Researcher: A helical phenylalanine, with a lysine one turn away, marks this site on Cmr5, a CRISPR type III-B/RAMP module-associated protein from a Candidatus Bathyarchaeota archaeon.

The target sequence is: MEALNYPKILVEKFYRLAFNRNFAEAERLLGRIKNRLPKGDWGKGFLAALEGVLAACRTRDDKYVFVNKLPNDKKQLLKAAKDFRLRKESQVSSDFDKGFFTAWEYLAKIMAEGKVKRPS

The starting nanobody is: QVQLVESGGGLAKPGGSLRLSCVATGTISNVFSIGWYRQAPGKDRELVAEIILARIIKYADSVKGRFTISRDDAKNAVYLQMSDLKSEDTAVYYCNINSFGSYARFFGSDGYWGQGTRVTVSS

This is the structural model for those sequences.
Amino acid sequence: MEALNYPKILVEKFYRLAFNRNFAEAERLLGRIKNRLPKGDWGKGFLAALEGVLAACRTRDDKYVFVNKLPNDKKQLLKAAKDFRLRKESQVSSDFDKGFFTAWEYLAKIMAEGKVKRPS
Amino acid sequence: QVQLVESGGGLAKPGGSLRLSCVATGTISNVFSIGWYRQAPGKDRELVAEIILARIIKYADSVKGRFTISRDDAKNAVYLQMSDLKSEDTAVYYCNINSFGSYARFFGSDGYWGQGTRVTVSS
């Protein structure tokens, strides 16, 4: 909604690489994404979410890590996307929070569209 | 700063009911899951029920239709209504709350656990 300053095609590819455990390529792509993000707190928040997803994908069999709690069902993924949208639009959300939850909202949306699938 | 206090455990007969409560003290921001886990002697801790992102509710297959998780935001509390109790439900039950970590330096979450409340189901 608010920030259109992120490279959606590259971010989708990043999520796909991370979920497929191609971590070397995912990290290289993350560097390219970083250079295309806004420099302020919104961009820092967005980047932090991507880094968090990558780190979580490296953690095997951790049922408490949020990435592993994301549903695979389209209807429930859209509910997750709505929750992330509400968090980023909260009156108390900082610019960091807005960027952070935008990255998570985008993930939920592209998973719901079938473009990225959480492994297992 | 945040403490989770479980209550409501105890002795029950097969077919009986119990209601577990978990009250959080302090403020937890950016919560992504709230749940109940249980651990029977000699077994690994297992998920019983959870609420993910306030809208997605999951149950372990073994408790579906018998247990109900709910939340009361005004009281900062989470409940597990347990009905049609069976001997295999005997365990220590733990409340768990997970939140996104402060600015993702820790890449995802802070987890909070209660001390547990014991449930024994026996004749």

Modeller: All structures and outcomes here are computed rather than measured, so real binding may differ. Numbering is sequential along each chain, without an antibody scheme.

Researcher: Would changing the binder's phenylalanine 100 to methionine hurt how it sticks to the target?

Modeller: Yes, it's predicted to hurt badly. This CDR3 ring nestles among the target's Phe66, Phe84, Phe100, Phe101 and Trp104. With methionine, no reliable complex emerges, perhaps because a flexible chain fits those rings poorly.

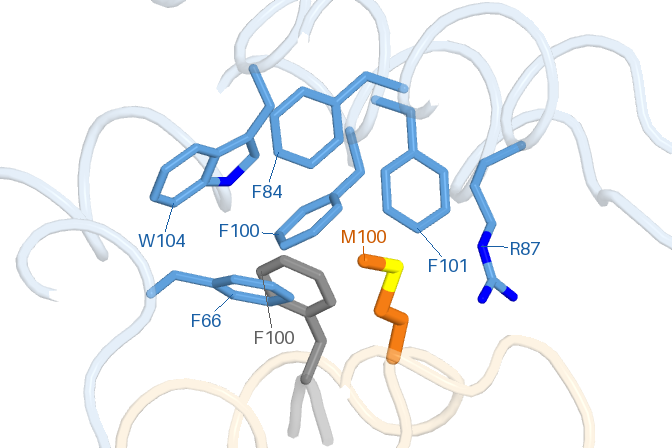
Phenylalanine 100 to methionine, with the old side chain gray, the new orange, and target Phe66, Phe100, Phe101 and Trp104 blue. Dashes in these pictures mark polar contacts in a single prediction; the text counts only contacts that most of the models share.

Researcher: Does arginine 55 to aspartate, in CDR2, make a tighter or looser binder?

Modeller: Much tighter, by prediction. Arginine lies against target Lys79 and near Lys82, all positively charged. Aspartate only grazes Lys79, so relief of repulsion is the likely benefit. Binder Ile52 also gains contact with target Lys69, and binder Ala54 a backbone hydrogen bond to target Asp83. This becomes the working design.

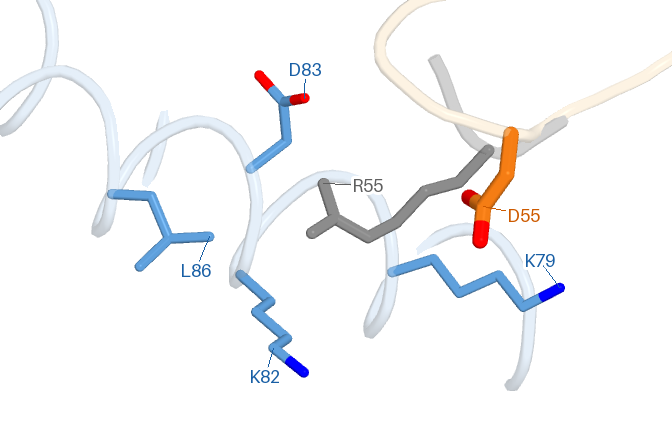
Arginine 55 to aspartate, beside target Lys79, Lys82 and Asp83.

Researcher: Is the working design improved by phenylalanine 100 to lysine?

Modeller: It appears not; predicted binding worsens sharply. Lysine trades the aromatic packing for a salt bridge to target Asp97. The binder shifts, its Phe32 leaving target Lys69 and its Ile56 leaving target Lys79. Here the charge pair apparently cannot repay the lost packing.

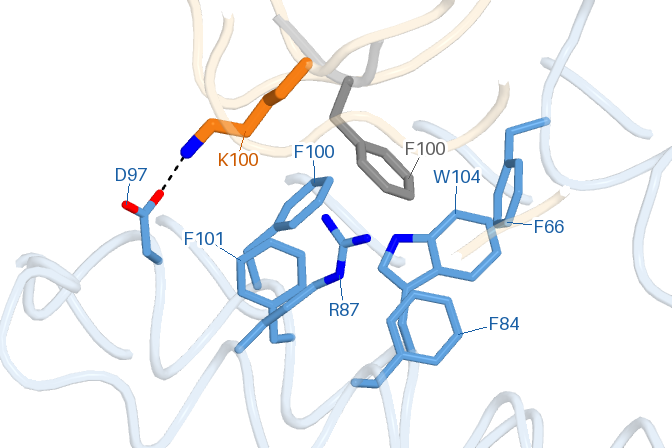
Phenylalanine 100 to lysine, near target Phe66, Asp97, Phe100 and Phe101.

Researcher: How do phenylalanine 32 to leucine, glutamate 50 to aspartate and phenylalanine 100 to lysine together alter the binder's recognition of the target?

Modeller: Predicted recognition improves, and all three enter the working design. In CDR1, Leu32 touches target Phe66 and Phe101, where phenylalanine touches Phe66 and Lys69. In CDR2, Asp50 keeps the salt bridge to target Lys69 and adds packing against it. Lys100 now pairs with target Asp97 while also lying against Phe96, Phe100 and Phe101. Its companions may let lysine use both its charged tip and its hydrocarbon stem, but this trial cannot divide the credit.

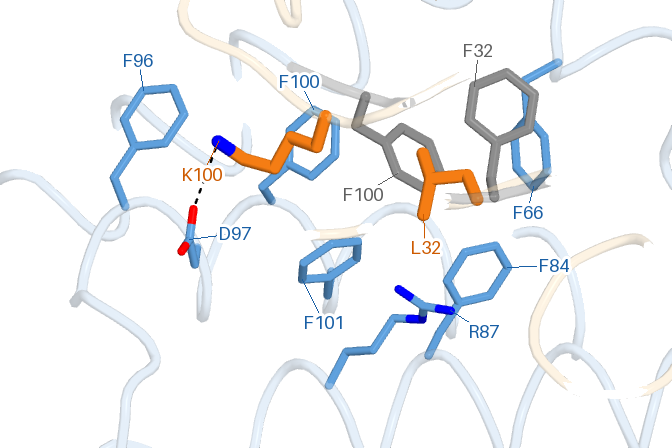
Phenylalanine 100 to lysine and phenylalanine 32 to leucine, with target Phe66, Asp97 and Phe101.

Researcher: Would serine 33 to arginine plus asparagine 98 to tyrosine hurt the binder?

Modeller: Yes, binding is expected to suffer greatly. Ser33 touches target Phe66 and hydrogen bonds to Lys69, while Asn98 bonds to the backbone of target Tyr64. The variant cannot be placed reliably. Crowding, or a positive charge beside Lys69, could be responsible.

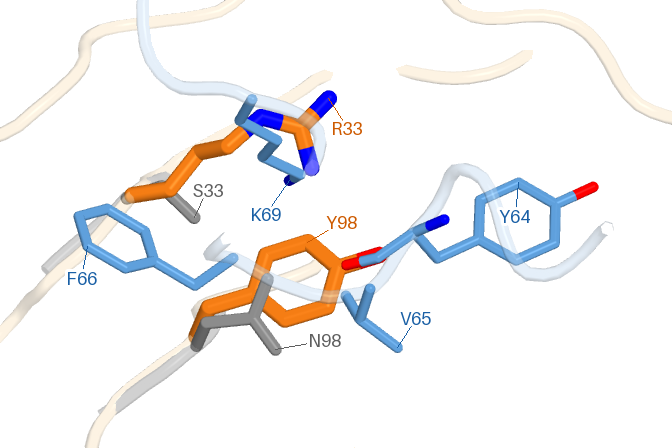
Serine 33 to arginine and asparagine 98 to tyrosine, overlaid on the earlier pose by target Tyr64, Phe66 and Lys69.

Researcher: Is the binder tighter or looser with asparagine 30 to tyrosine, aspartate 50 to tryptophan and asparagine 96 to glutamine?

Modeller: Looser, as modelled. Position 30 exchanges contact with target Phe101 for a backbone hydrogen bond to Arg87. Trp50 still touches target Lys69 but cannot form the salt bridge. Gln96 keeps its bond to Lys69 and adds one to the target's Tyr64 backbone, while binder Asn98 gains contacts with target Phe66 and Lys69. The lost charge pair may outweigh these gains, though no substitution is isolated.

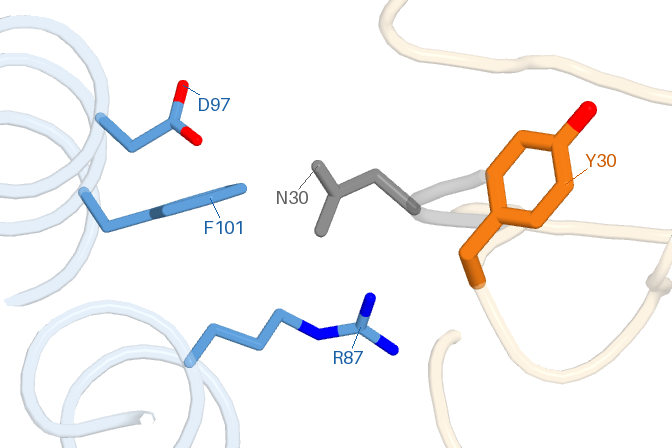
Asparagine 30 to tyrosine, near target Arg87, Asp97 and Phe101.

Researcher: Is the binder improved by leucine 32 to valine, leucine 53 to methionine and phenylalanine 107 to methionine?

Modeller: It appears not; computed binding is far weaker. Val32 keeps target Phe66 but loses Phe101. Met53 retains target Phe66, Asp83 and Phe84, swapping Ala80 for Arg87. Met107 retains target Phe100 and Trp104 and adds packing and a backbone bond with Phe66, and binder Phe106 meets target Gly52. The contacts alone don't explain so large a drop.

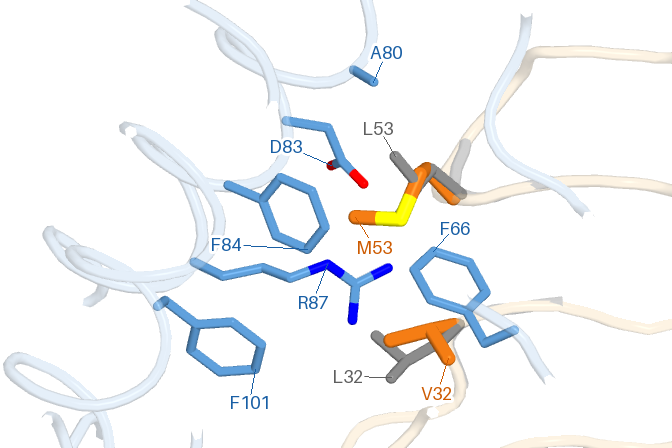
Leucine 53 to methionine and leucine 32 to valine, with target Phe66, Ala80, Phe84 and Phe101.

Researcher: How does the binder's isoleucine 56 to glycine alter recognition?

Modeller: Predicted recognition worsens greatly, leaving no dependable placement. Ile56 rests on target Lys79 and Ala80. Glycine removes that side chain and may also loosen CDR2.

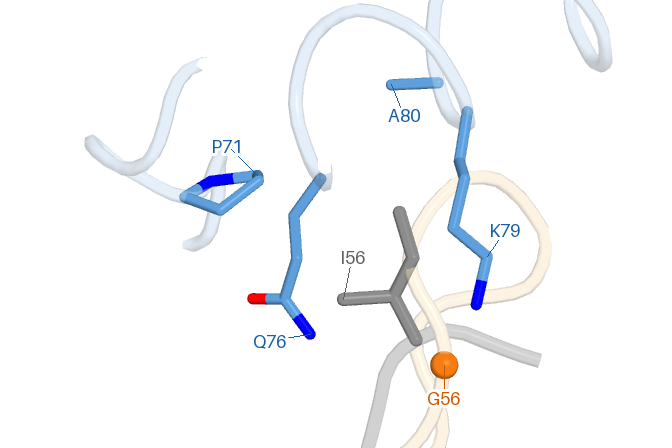
Isoleucine 56 to glycine, overlaid on the earlier pose by target Pro71, Lys79 and Ala80.

Researcher: Would valine 31 to isoleucine with isoleucine 52 to threonine hurt the binder?

Modeller: Yes, severely, according to the prediction, and the complex becomes uncertain. Val31 bonds through its backbone to target Arg87, and Ile52 lies against target Phe66 and Lys69. Smaller, polar threonine may weaken that packing, although either substitution could contribute.

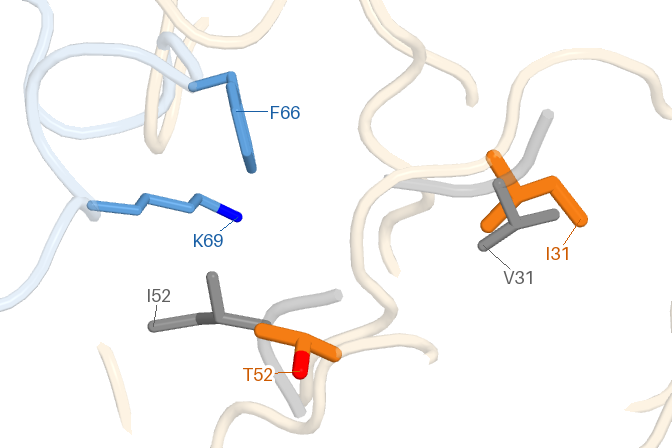
Isoleucine 52 to threonine and valine 31 to isoleucine, overlaid on the earlier pose by target Phe66 and Lys69.

Researcher: Do serine 33 to aspartate, leucine 53 to glycine and arginine 105 to serine give a tighter or looser binder?

Modeller: Far looser in the prediction, with no trustworthy arrangement. In the working design, Ser33 bonds to target Lys69, Arg105 pairs backbones with target Gly52, and Leu53 sits among target Phe66, Ala80, Asp83 and Phe84. Emptying that largely hydrophobic space is one plausible cause.

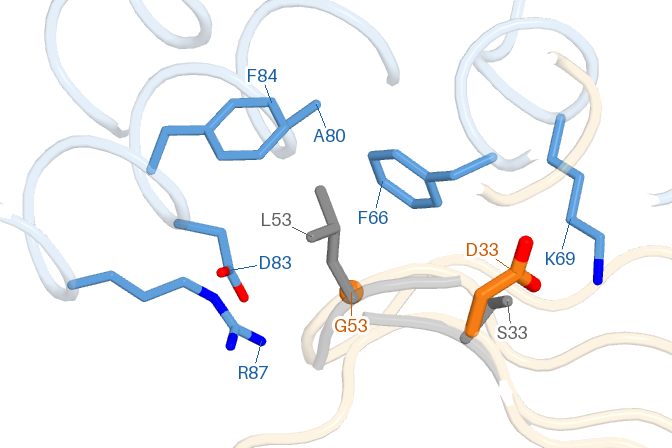
Leucine 53 to glycine and serine 33 to aspartate, overlaid on the earlier pose by target Phe66, Lys69 and Phe84.

Researcher: Is the binder improved by leucine 32 to proline with isoleucine 52 to threonine?

Modeller: It appears not; expected binding falls steeply, and the docking is unresolved. Both original residues touch target Phe66, with Leu32 also reaching target Phe101 and Ile52 target Lys69. Proline may distort CDR1. Threonine recurs in a losing pair, which casts suspicion on it without isolating it.

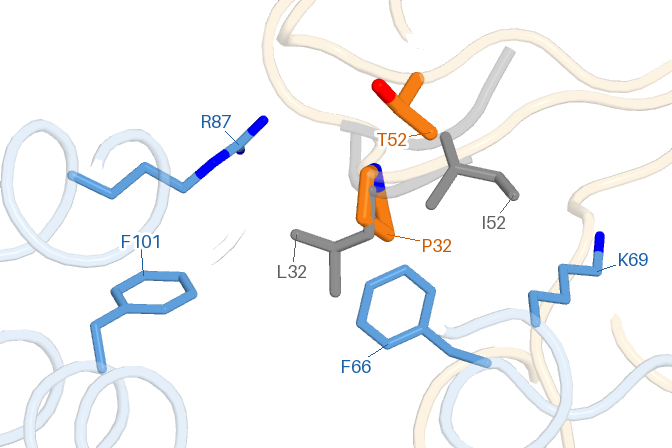
Leucine 32 to proline and isoleucine 52 to threonine, overlaid on the earlier pose by target Phe66, Lys69 and Phe101.

Researcher: How do the binder's valine 31 to isoleucine and serine 109 to isoleucine alter recognition?

Modeller: Modelled recognition improves, and both join the working design. Ile31 preserves the backbone bond to target Arg87. Ser109 has no lasting contact, whereas Ile109 meets target Phe66, Phe100 and Trp104. That hydrophobic packing is the likelier explanation, though the substitutions come together. Since Ile31 is tolerated here, Thr52 looks more suspect.

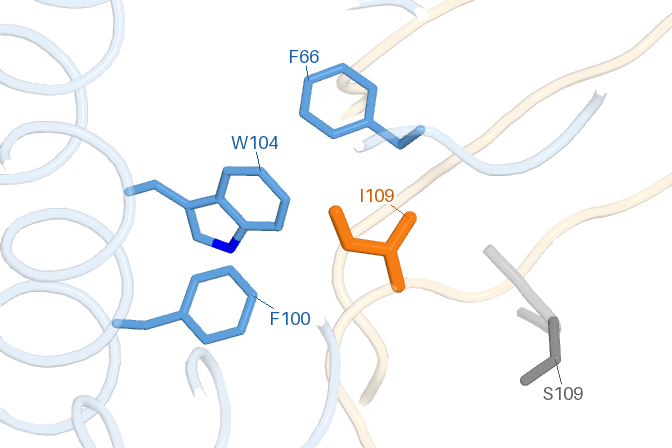
Serine 109 to isoleucine, with the old binder overlaid on the new pose by target Phe66, Phe100 and Trp104.

Researcher: Would serine 33 to methionine, arginine 105 to aspartate and isoleucine 109 to tyrosine hurt the binder?

Modeller: Yes, a large loss is predicted, with no convincing complex. Methionine lacks the hydroxyl that Ser33 offers target Lys69, and tyrosine may be too bulky for Ile109's place among the target's rings. Arg105 has no stable contact in this working design, so the effect of reversing its charge is unclear.

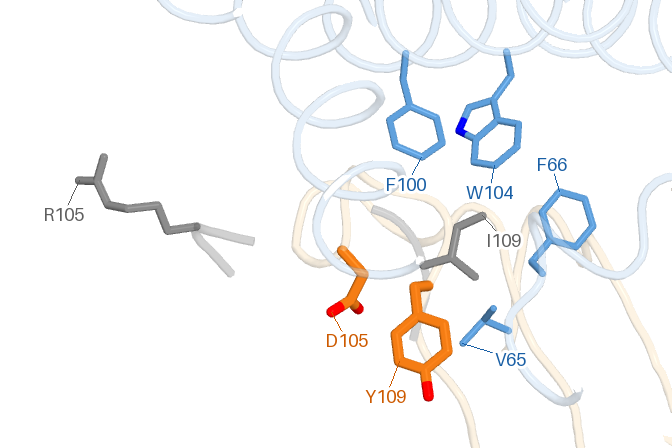
Isoleucine 109 to tyrosine and arginine 105 to aspartate, overlaid on the earlier pose by target Phe66, Phe100 and Trp104.

Researcher: Does leucine 32 to phenylalanine alone make the binder tighter or looser?

Modeller: Looser, by prediction. Both side chains touch target Phe66 and Phe101, but the ring exchanges target Arg87 for target Phe100, and binder Lys100 loses contact with Phe101. Leucine may leave more room for that lysine, which would fit lysine's earlier poor showing alongside Phe32.

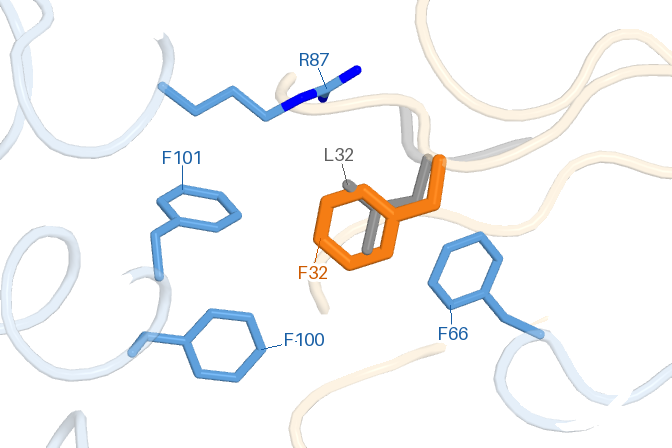
Leucine 32 to phenylalanine, among target Phe66, Arg87, Phe100 and Phe101.

Researcher: Is the binder improved by leucine 32 to tyrosine, isoleucine 56 to leucine and isoleucine 109 to proline?

Modeller: It appears not; predicted binding worsens greatly. Tyr32 retains only target Phe66. Leu56 keeps target Pro71 but trades Ala80 for Gln76 and Lys79. Pro109 leaves the aromatic cluster and merely brushes target Asp62, Tyr64 and Val65. Binder Tyr103 gains target Phe100, but binder Asn30 loses target Phe101, and binder Tyr37 and Asn96 lose their bonds to target Lys69. The damage seems spread across the interface.

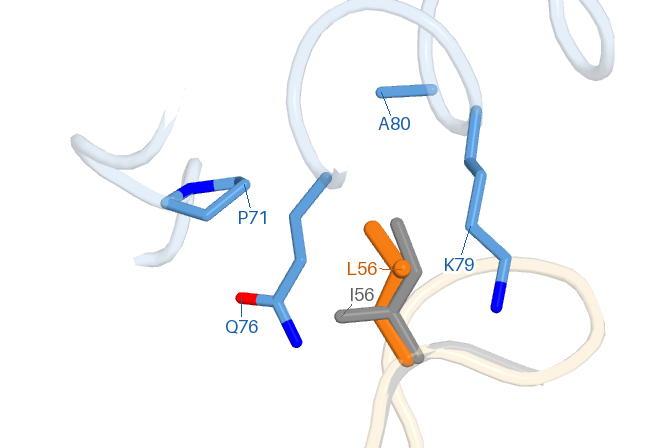
Isoleucine 56 to leucine, beside target Pro71, Gln76, Lys79 and Ala80.

Researcher: Which design is best overall?

Modeller: The one carrying Ile31, Leu32, Asp50, Asp55, Lys100 and Ile109. It is predicted to bind far better than the start, with a confidently modelled interface.

Its sequence is: QVQLVESGGGLAKPGGSLRLSCVATGTISNILSIGWYRQAPGKDRELVADIILADIIKYADSVKGRFTISRDDAKNAVYLQMSDLKSEDTAVYYCNINSKGSYARFFGIDGYWGQGTRVTVSS

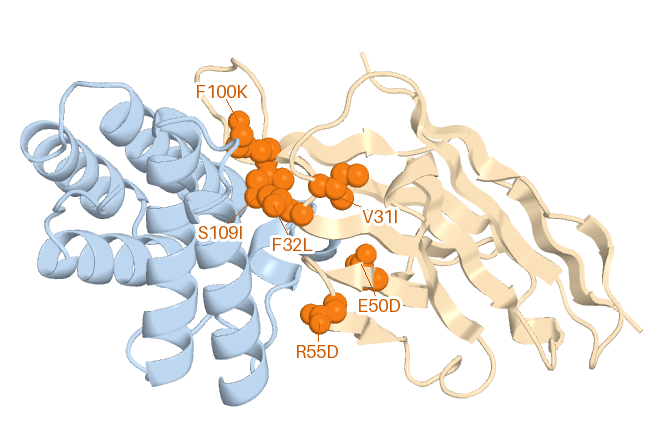
The final complex, with the target pale blue, the binder pale orange and side chains differing from the start as orange spheres.

Researcher: What does this target want from a binder?

Modeller: The predictions favor aliphatic side chains around target Phe66 and its aromatic neighbours, supplied by binder Leu32, Leu53 and Ile109, with Ile56 covering target Pro71 and Ala80. They favor polar partners for target Lys69, namely binder Ser33, Tyr37, Asp50 and Asn96, with Ile52 packed alongside. The binder's framework Tyr37, Arg45 and Trp113 hold target Tyr64.

Aspartate suits binder position 55, near the target's lysines. Lysine at binder position 100 reaches target Asp97, but seems worthwhile only when it also packs against the rings.

The predictions argue most directly against arginine at 55, methionine at 100, and phenylalanine at 32 beside Lys100, as well as glycine at 56. Less certainly, because these substitutions come in groups, they discourage enlarging Ser33, removing the charge of Asp50, shrinking Ile52 or Leu53, and putting proline or tyrosine at 32 or 109.